# Fitting a nanobody to a HEAT repeat protein

A tryptophan near the end of the chain is the landmark of this site on a HEAT repeat domain-containing protein from Streptomyces. It sits on a helix with a tyrosine, a valine and an arginine, just ahead of a short tail.

Target sequence: MPLLDDPSGAVVREVAVTLAPSADRLPEAWLRDRLAADRPDHVRKASFRLLSAHRSMARLRCFLDLLDDRDPTLRAAARASLARWAPSDAASAYRALPDEDRARLDTLLDRAAATVGERRVTVLRWYLQASR

Starting nanobody: EVQLQASGGGLVQAGGSLRLSCAASGSKKYIEFMAWYRQSPGKERELVAKSLPKYYEYADSVKGRFTISNDAAKNTVDLQMNSLKPEDTAVYYCNALVEDKSKPDDKVANVWGQGTQVTVSS

The predicted pose of the binder on its target:
């Protein structure tokens, strides 16, 4: 959807607010592209809003990826979102991932310990019922 | 060397009740991430109940009959099972994140207990 690419911050913010209840209908890859470090800040923030309302695994990947983001506001929001991340479908959604995607997620979880601590990563893995 | 001990299983007639307990050995504190699973022969282990920081979740097959709770005095998480059916026959396992604050590192471990057999006869 090209609506997130508008130069007006107010327009893009309102589009994201309007789309948030249906965020999981938007392709995750399309949203992640608009979160890339070279995108304008208003586009990145709107994409984060929509990814935060997405399916459980898309949210988790988004938050883990942003832990070392250039924007300190997004880094802080990602940490807070991980602390609250507790979806009821976590284990089934994790098991349903393709093997390559699950391996990449496991790598992100391993790296996250330096930022959020081992305790938080262990809690996240418990929600996923991941083998260690 | 943290272990979980599940206890309270046994043989009971249909319509009866049992209370299972799950305690962590070598620890003075449990944390709120605990679950009960069960496994019948030839089947995969299935979730029965979860204790989470803000709420409890139950499998549809046990809602209204089973209740998960904690006992702060005994440092256990219990599963009260009422109106038992033959279909509830299984080995019941507890699983939890366990913390040992007596150690220099604030470590948390994902541990499983040995099972306790529940058999419900007609």
């Amino acid at each position: 959807m090209p609506l997130l690419d508008d130069p007006s911050g107010a327009v893009v913010r309102e589009v994201a607010v309007t789309l948030a209840p249906s965020a999981d209908r938007l392709p995750e890859a399309w949203l992640r592209d608009r979160l890339a470090a070279d995108r304008p800040d208003h586009v990145r923030k709107a994409s984060f809003r929509l990814l935060s309302a997405h399916r459980s695994m898309a949210r988790l990947r988004c938050f883990l990826d942003l832990l070392d983001d250039r924007d300190p506001t997004l880094r802080a929001a990602a940490r807070a979102s991980l602390a609250r991340w507790a979806p009821s479908d976590a284990a089934s959604a994790y098991r349903a991932l393709p093997d390559e995607d699950r391996a990449r997620l496991d790598t992100l979880l391993d790296r996250a310990a330096a930022t959020v601590g081992e305790r938080r990563v262990t809690v996240l893995r418990w929600y996923l019922q991941a083998s260690r | 060397e943290v272990q979980l001990q599940a206890s309270g299983g046994g043989l009971v007639q249909a319509g009866g009740s049992l209370r299972l307990s799950c305690a962590a050995s070598g620890s003075k504190k449990y944390i709120e991430f605990m679950a009960w699973y069960r496994q019948s022969p030839g089947k995969e282990r299935e979730l029965v109940a979860k204790s989470l920081p803000k709420y409890y979740e139950y499998a549809d097959s046990v809602k209204g009959r089973f209740t998960i709770s904690n006992d702060a005095a005994k440092n256990t998480v219990d599963l009260q099972m009422n109106s038992l059916k033959p279909e509830d026959t299984a080995v019941y396992y507890c699983n939890a994140l366990v913390e040992d604050k007596s150690k220099p590192d604030d470590k948390v471990a994902n541990v499983w207990g040995q099972g306790t057999q529940v058999t419900v006869s007609s």

Every structure and outcome here is computed, so rankings reflect predicted interfaces rather than laboratory experiments. Residues are numbered sequentially along each chain, not by an antibody convention.

At the start, the nanobody's Phe33 (CDR1), Leu52 (CDR2) and Leu97 (CDR3) surround that tryptophan, the target's Trp126. CDR3 also meets the target's Arg119 with Glu99, Asp106 and Val108, while framework Tyr37 hydrogen-bonds to the target's Gln129. Each trial mutates the running best nanobody and is compared with it.

Trial 1. p.Phe33Asn/p.Asp106Ile ranks worse. In CDR1, Phe33 lies against the target's Val123, Trp126 and Tyr127, whereas the smaller, polar asparagine reaches only Trp126. In CDR3, isoleucine gives up the salt bridge to the target's Arg119 and finds no steady partner. The pose shifts, and either loss could be responsible. The starting design stays.

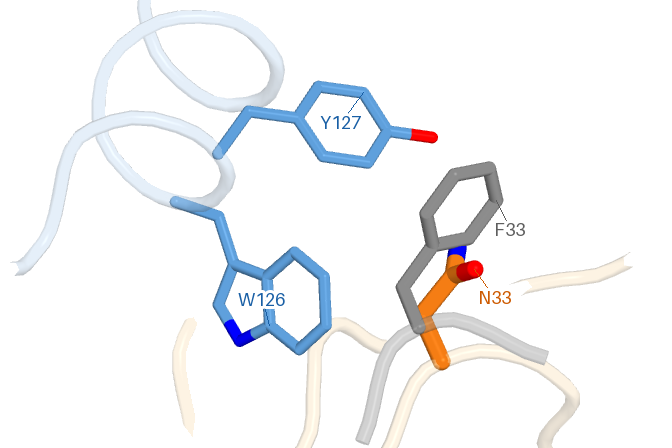
p.Phe33Asn near the target's Trp126 and Tyr127, with the old binder laid onto the new pose, the old side chain gray, the new one orange and target residues blue. Dashes in these pictures mark polar contacts in a single prediction; the description keeps to bonds found in a majority of the models.

Trial 2. p.Met34Val ranks about the same and is not kept. Both side chains only graze the target's Trp126, which suggests this CDR1 position contributes little directly. Nearby, the binder's Ala35 gains contact with Trp126 while its Leu52 leaves the target's Tyr127.

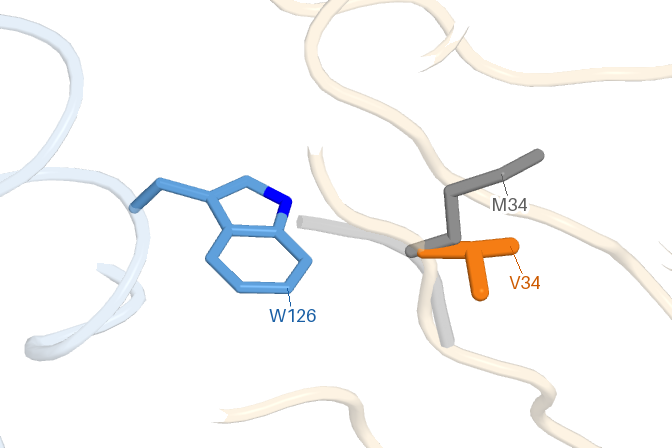
p.Met34Val beside the target's Trp126.

Trial 3. p.Ile31Asp leaves the ranking essentially unchanged and is set aside. Isoleucine in CDR1 hardly reaches the target's Arg119, and aspartate forms a salt bridge with it. However, the binder's Asp106 loses its own bridge to that arginine, so one charge pair seems simply to replace another.

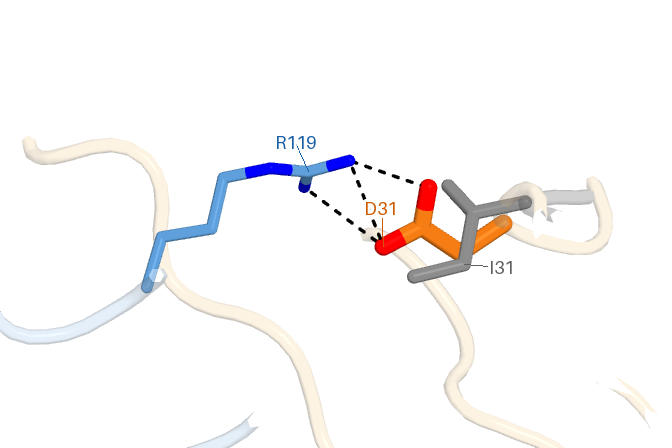
p.Ile31Asp beside the target's Arg119.

Trial 4. p.Phe33Pro/p.Glu99Asp/p.Ala109Leu ranks lower and is dropped. Proline still meets the target's Trp126 and Tyr127 but misses Val123. Aspartate, one carbon shorter than glutamate, keeps the charge at CDR3 position 99 yet loses the salt bridge to the target's Arg119. Position 109 has no stable contact either way. Lost reach at 33 or 99 is a plausible cause.

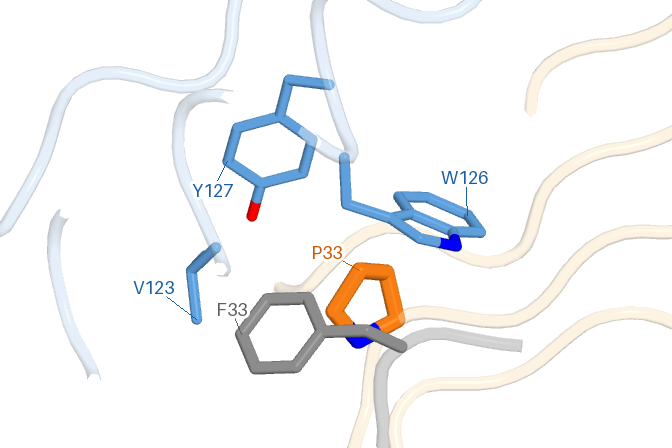
p.Phe33Pro with the target's Val123, Trp126 and Tyr127.

Trial 5. p.Phe33His/p.Val108Leu ranks better and becomes the running best. Histidine keeps a flat ring against the target's Val123 and Trp126, while the longer leucine continues to rest on Arg119, whose hydrocarbon stem suits a nonpolar neighbor. Elsewhere, the binder's Ala35 meets Trp126, its Tyr55 hydrogen-bonds to the backbone of the target's Ser88, and its Trp112 reaches the target's Arg132. The gain belongs to the pair, since neither mutation is tested alone.

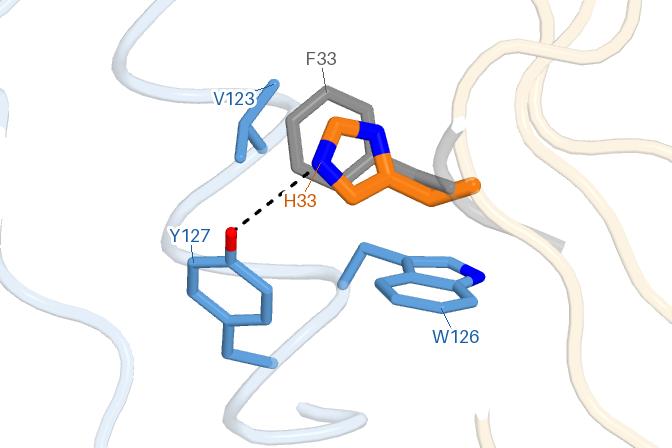
p.Phe33His with the target's Val123, Trp126 and Tyr127.

Trial 6. With p.Tyr55Phe/p.Leu108Asn, the design ranks far worse and is discarded. Phenylalanine lacks the hydroxyl of CDR2's Tyr55, a residue that hydrogen-bonds to the target's backbone at Ala86 and Ser88. Asparagine puts a polar amide where leucine lies along the target's Arg119. The prediction settles on no reliable pose, so the new contacts cannot be read.

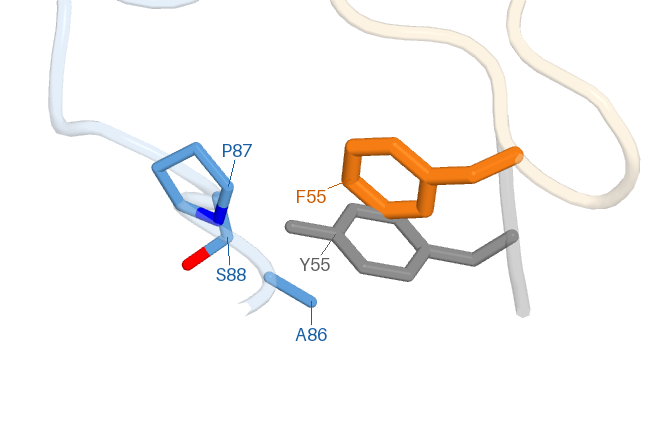
p.Tyr55Phe with the target's Ala86, Pro87 and Ser88.

Trial 7. p.Lys29Leu/p.Tyr55Phe/p.Glu57Phe ranks higher, and all three mutations carry forward. Position 29 in CDR1 has no steady target contact before or after. In CDR2, both phenylalanines lie against the target's Ser88, as their predecessors do, but the hydrogen bonds from position 55 are gone. The binder's Leu52 gains contact with the target's Trp126, and its Trp112 with Gln129. A less polar CDR2 may suit this patch, though the credit cannot be divided.

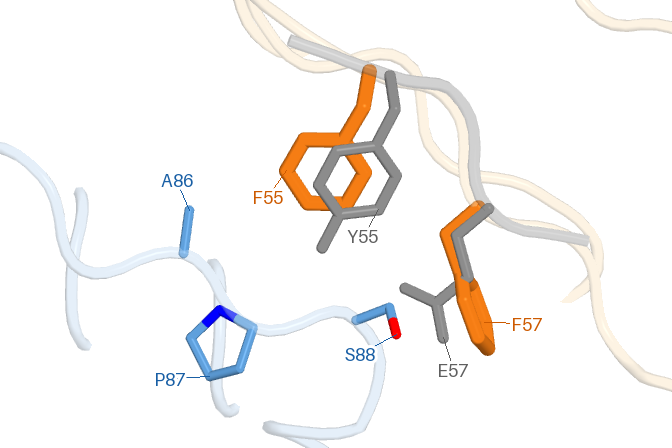
p.Tyr55Phe and p.Glu57Phe with the target's Ala86, Pro87 and Ser88.

Trial 8. On its own, p.Leu108Asn ranks far lower and is not kept. Asparagine only brushes the target's Arg119, and the pose shifts. Despite some new contacts, the binder's Tyr37 loses its hydrogen bonds to the target's Gln129, and its His33 leaves Tyr127. Leucine's nonpolar contact appears to steady the wider interface, and its loss could also account for trial 6.

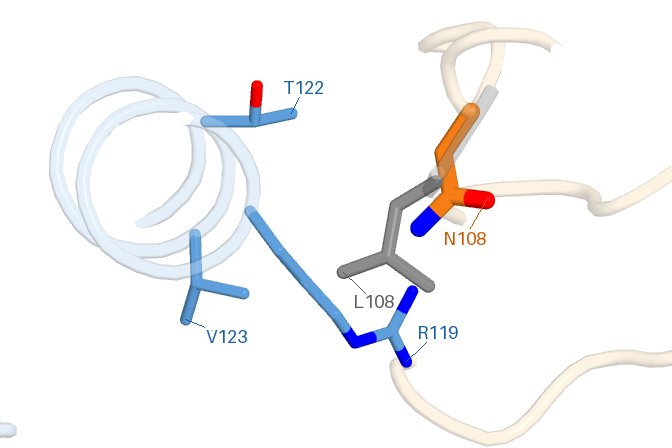
p.Leu108Asn with the target's Arg119, Thr122 and Val123.

Trial 9. p.His33Ile/p.Leu108Ser also ranks far worse, leaving the running best in place. Isoleucine replaces a ring that now touches the target's Val123, Trp126 and Tyr127, and small, polar serine replaces the leucine on Arg119. No dependable pose emerges. The result fits a need for nonpolar bulk at 108, but says little about isoleucine alone.

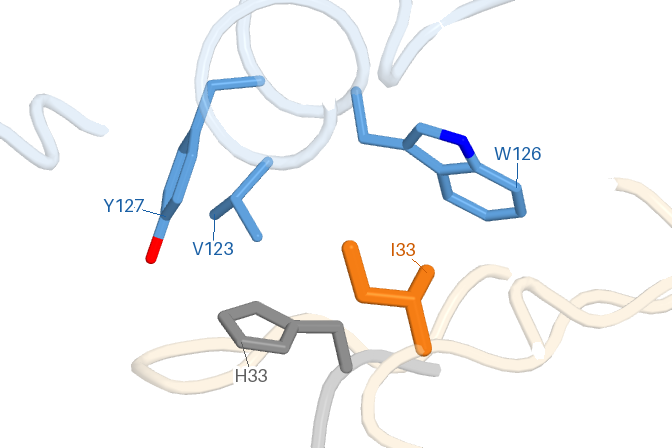
p.His33Ile with the target's Val123, Trp126 and Tyr127.

Trial 10. p.Asp106Lys ranks level with the running best and is not adopted. Reversing a charge beside the target's Arg119 might seem costly, but in this design position 106 hydrogen-bonds to it through the backbone, which lysine does equally well. The binder's Glu32 also picks up a salt bridge to Arg119, while packing gains and losses elsewhere apparently balance.

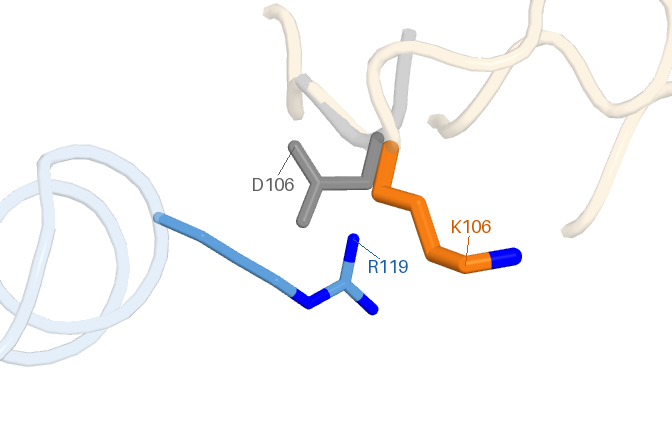
p.Asp106Lys beside the target's Arg119.

Trial 11. p.Met34Ile/p.Asn95Trp/p.Glu99Trp ranks far below the running best and is dropped. Met34 is marginal to the interface, but CDR3's Asn95 hydrogen-bonds to the target's Trp126 and Gln129, and Glu99 pairs with Arg119. Bulky tryptophans probably cannot reproduce those polar contacts and may crowd the site, although no trustworthy pose is available to check.

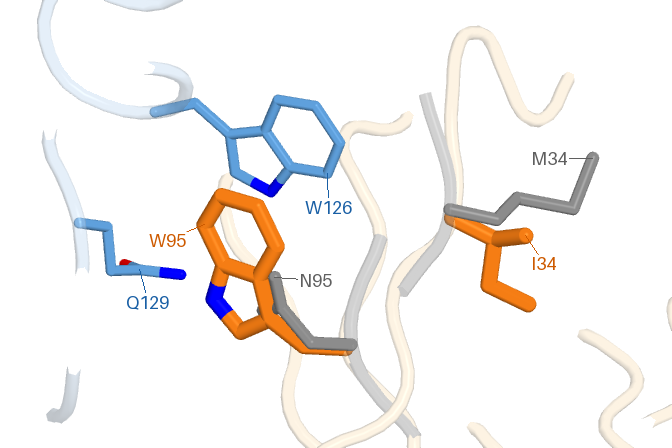
p.Asn95Trp and p.Met34Ile near the target's Trp126 and Gln129, with the variant laid onto the earlier design's pose.

Trial 12. p.Leu52Ile/p.Leu108Phe ranks worse and goes no further. Isoleucine keeps leucine's contacts with the target's Trp126 and Tyr127, and phenylalanine extends from Arg119 to Val123. Farther away, the binder's Glu44 loses a salt bridge to the target's Arg95, and its Trp112 leaves Gln129. The local contacts do not explain the drop, though altered shape may disturb the wider fit.

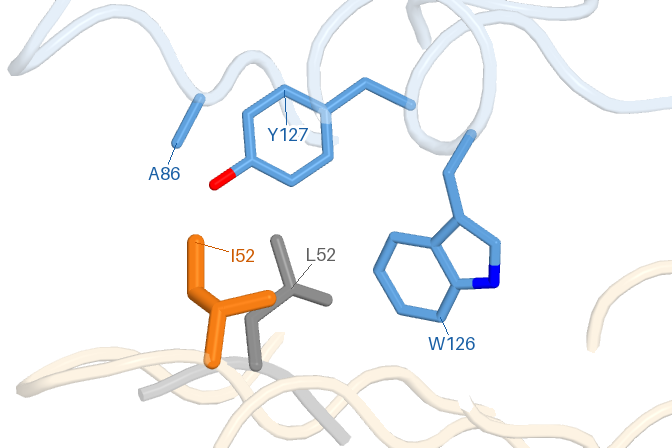
p.Leu52Ile with the target's Ala86, Trp126 and Tyr127.

Trial 13. The CDR2 pair p.Lys50Ile/p.Ser51Tyr ranks lower and is not retained. Lysine lies on the target's Trp126 and hydrogen-bonds to the backbone of Trp126 and Tyr127, where a helix end offers carbonyls suited to a positive amine. Isoleucine touches Pro87 and Trp126 but cannot make those bonds. Tyrosine loses serine's faint contact with Trp126. The missing hydrogen bonds, including one from the binder's Tyr37 to the target's Gln129 backbone, are a likely cost.

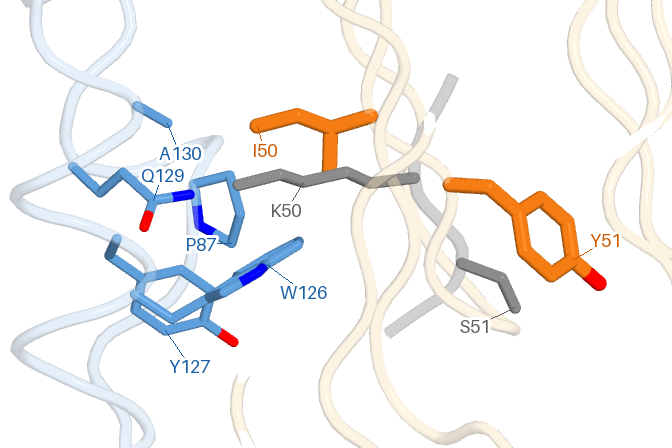
p.Lys50Ile and p.Ser51Tyr with the target's Pro87, Trp126, Tyr127, Gln129 and Ala130.

Trial 14. p.Asn95His/p.Leu97Asp ranks far worse, so the running best stands. In CDR3, Leu97 covers the target's Thr122, Val123 and Trp126, a largely nonpolar surface where a charged aspartate would be costly to bury. Histidine may also miss asparagine's hydrogen bonds to Trp126 and Gln129. With the pose too uncertain to interpret, both explanations remain inferences.

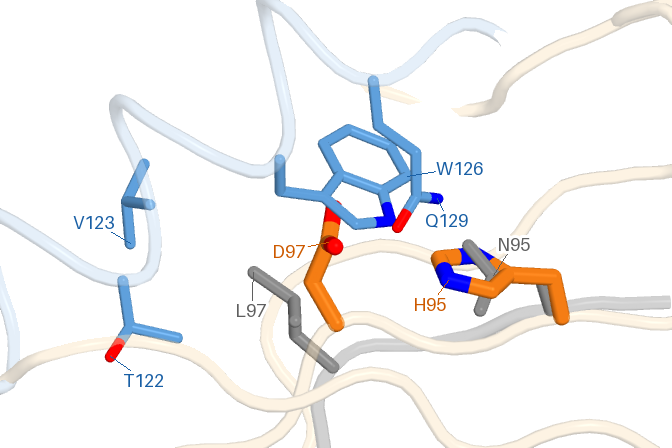
p.Leu97Asp and p.Asn95His near the target's Thr122, Val123, Trp126 and Gln129, with the variant laid onto the earlier design's pose.

Trial 15. p.Met34Val/p.Phe57Ala/p.Asn110Asp ranks lower and is set aside. Valine again only skims the target's Trp126, and alanine no longer reaches Ser88. In CDR3, aspartate lacks asparagine's donor group and loses the hydrogen bond to the target's Gln129. The binder's Tyr37 also loosens its hold on the tail, and new salt bridges to Arg119 do not compensate. Given trial 2, positions 57 and 110 are the likelier causes.

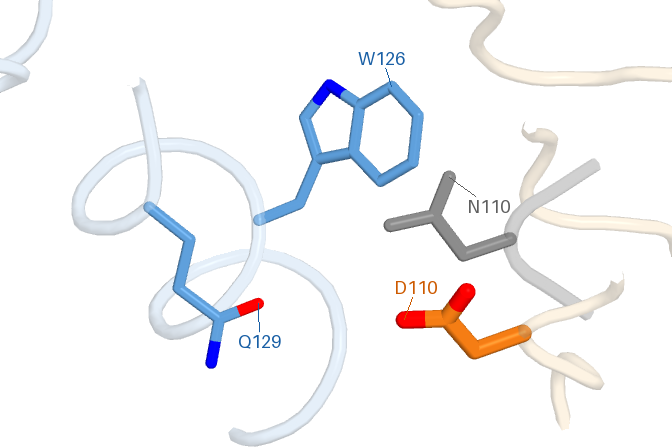
p.Asn110Asp with the target's Trp126 and Gln129.

Trial 16. For p.Leu97Met/p.Leu108His, the ranking is far worse, and neither mutation is kept. Methionine retains the target's Val123 and Trp126 but loses Thr122, while histidine makes only glancing contact with Arg119, Val123 and Tyr127. The pose shifts, and the binder's Tyr37 slips from the target's Ala130 and the Gln129 backbone. This echoes the other polar replacements at 108, though methionine may contribute.

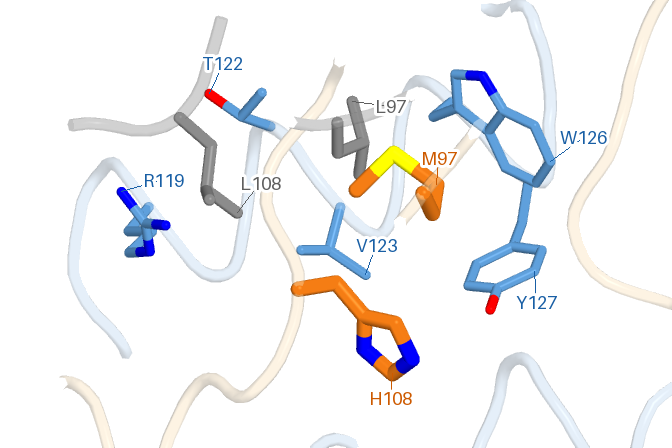
p.Leu97Met and p.Leu108His with the target's Arg119, Thr122, Val123, Trp126 and Tyr127.

Trial 17. p.Leu52Ala ranks better and takes over as the running best. Despite its size, alanine still touches the target's Trp126 and Tyr127. The binder's Phe55 now reaches Tyr127, while its His33 leaves that ring and its Ala35 leaves Trp126. Trimming the side chain plausibly makes room for CDR2 to settle around the tyrosine.

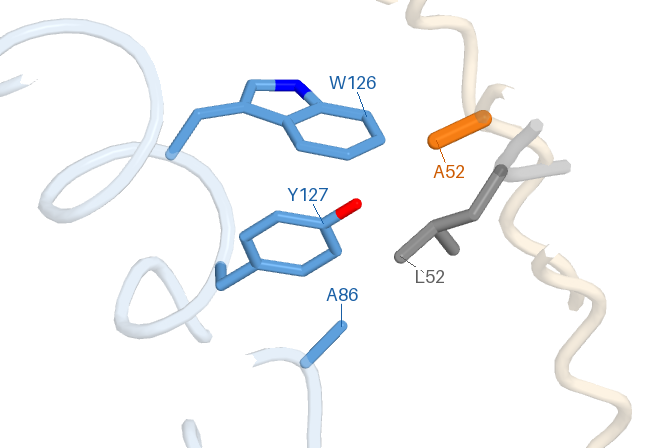
p.Leu52Ala with the target's Ala86, Trp126 and Tyr127.

That design is the best overall. It carries p.Lys29Leu/p.Phe33His/p.Leu52Ala/p.Tyr55Phe/p.Glu57Phe/p.Val108Leu, ranks far better than the start and has a confidently predicted interface.

Final nanobody: EVQLQASGGGLVQAGGSLRLSCAASGSKLYIEHMAWYRQSPGKERELVAKSAPKFYFYADSVKGRFTISNDAAKNTVDLQMNSLKPEDTAVYYCNALVEDKSKPDDKLANVWGQGTQVTVSS

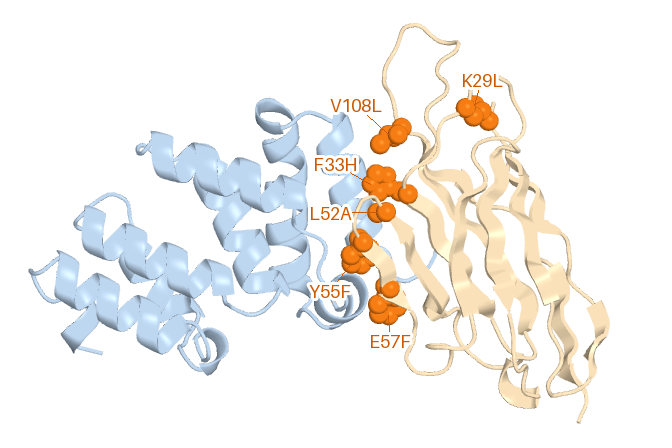
The final complex, with the target pale blue, the binder pale orange and side chains that differ from the start as orange spheres.

For this target, the predictions favor a close fit around Val123, Trp126 and Tyr127. On the binder, that means a flat ring such as histidine at 33, leucine at 97 and a small alanine at 52, with Phe55 bridging the target's Tyr127 and the loop at Ala86 and Ser88. The target's Arg119 is best served by Leu108 alongside it and Glu99 pairing with its charge. The helix end and Gln129 call for hydrogen-bonding partners, supplied by the binder's Tyr37, Lys50, Asn95 and Asn110. Framework Glu44 and Trp112 extend the interface to the target's Arg95 and Arg132.

The clearest thing to avoid is a polar side chain at binder position 108. Designs that put a charge at 97, shorten or replace Glu99, or disturb the hydrogen bonds from 50, 95 or 110 also rank lower, though that evidence comes from combined mutations. Positions 31, 34 and 106 tolerate the single substitutions tried, and the predictions give no reward for merely moving a salt bridge around Arg119.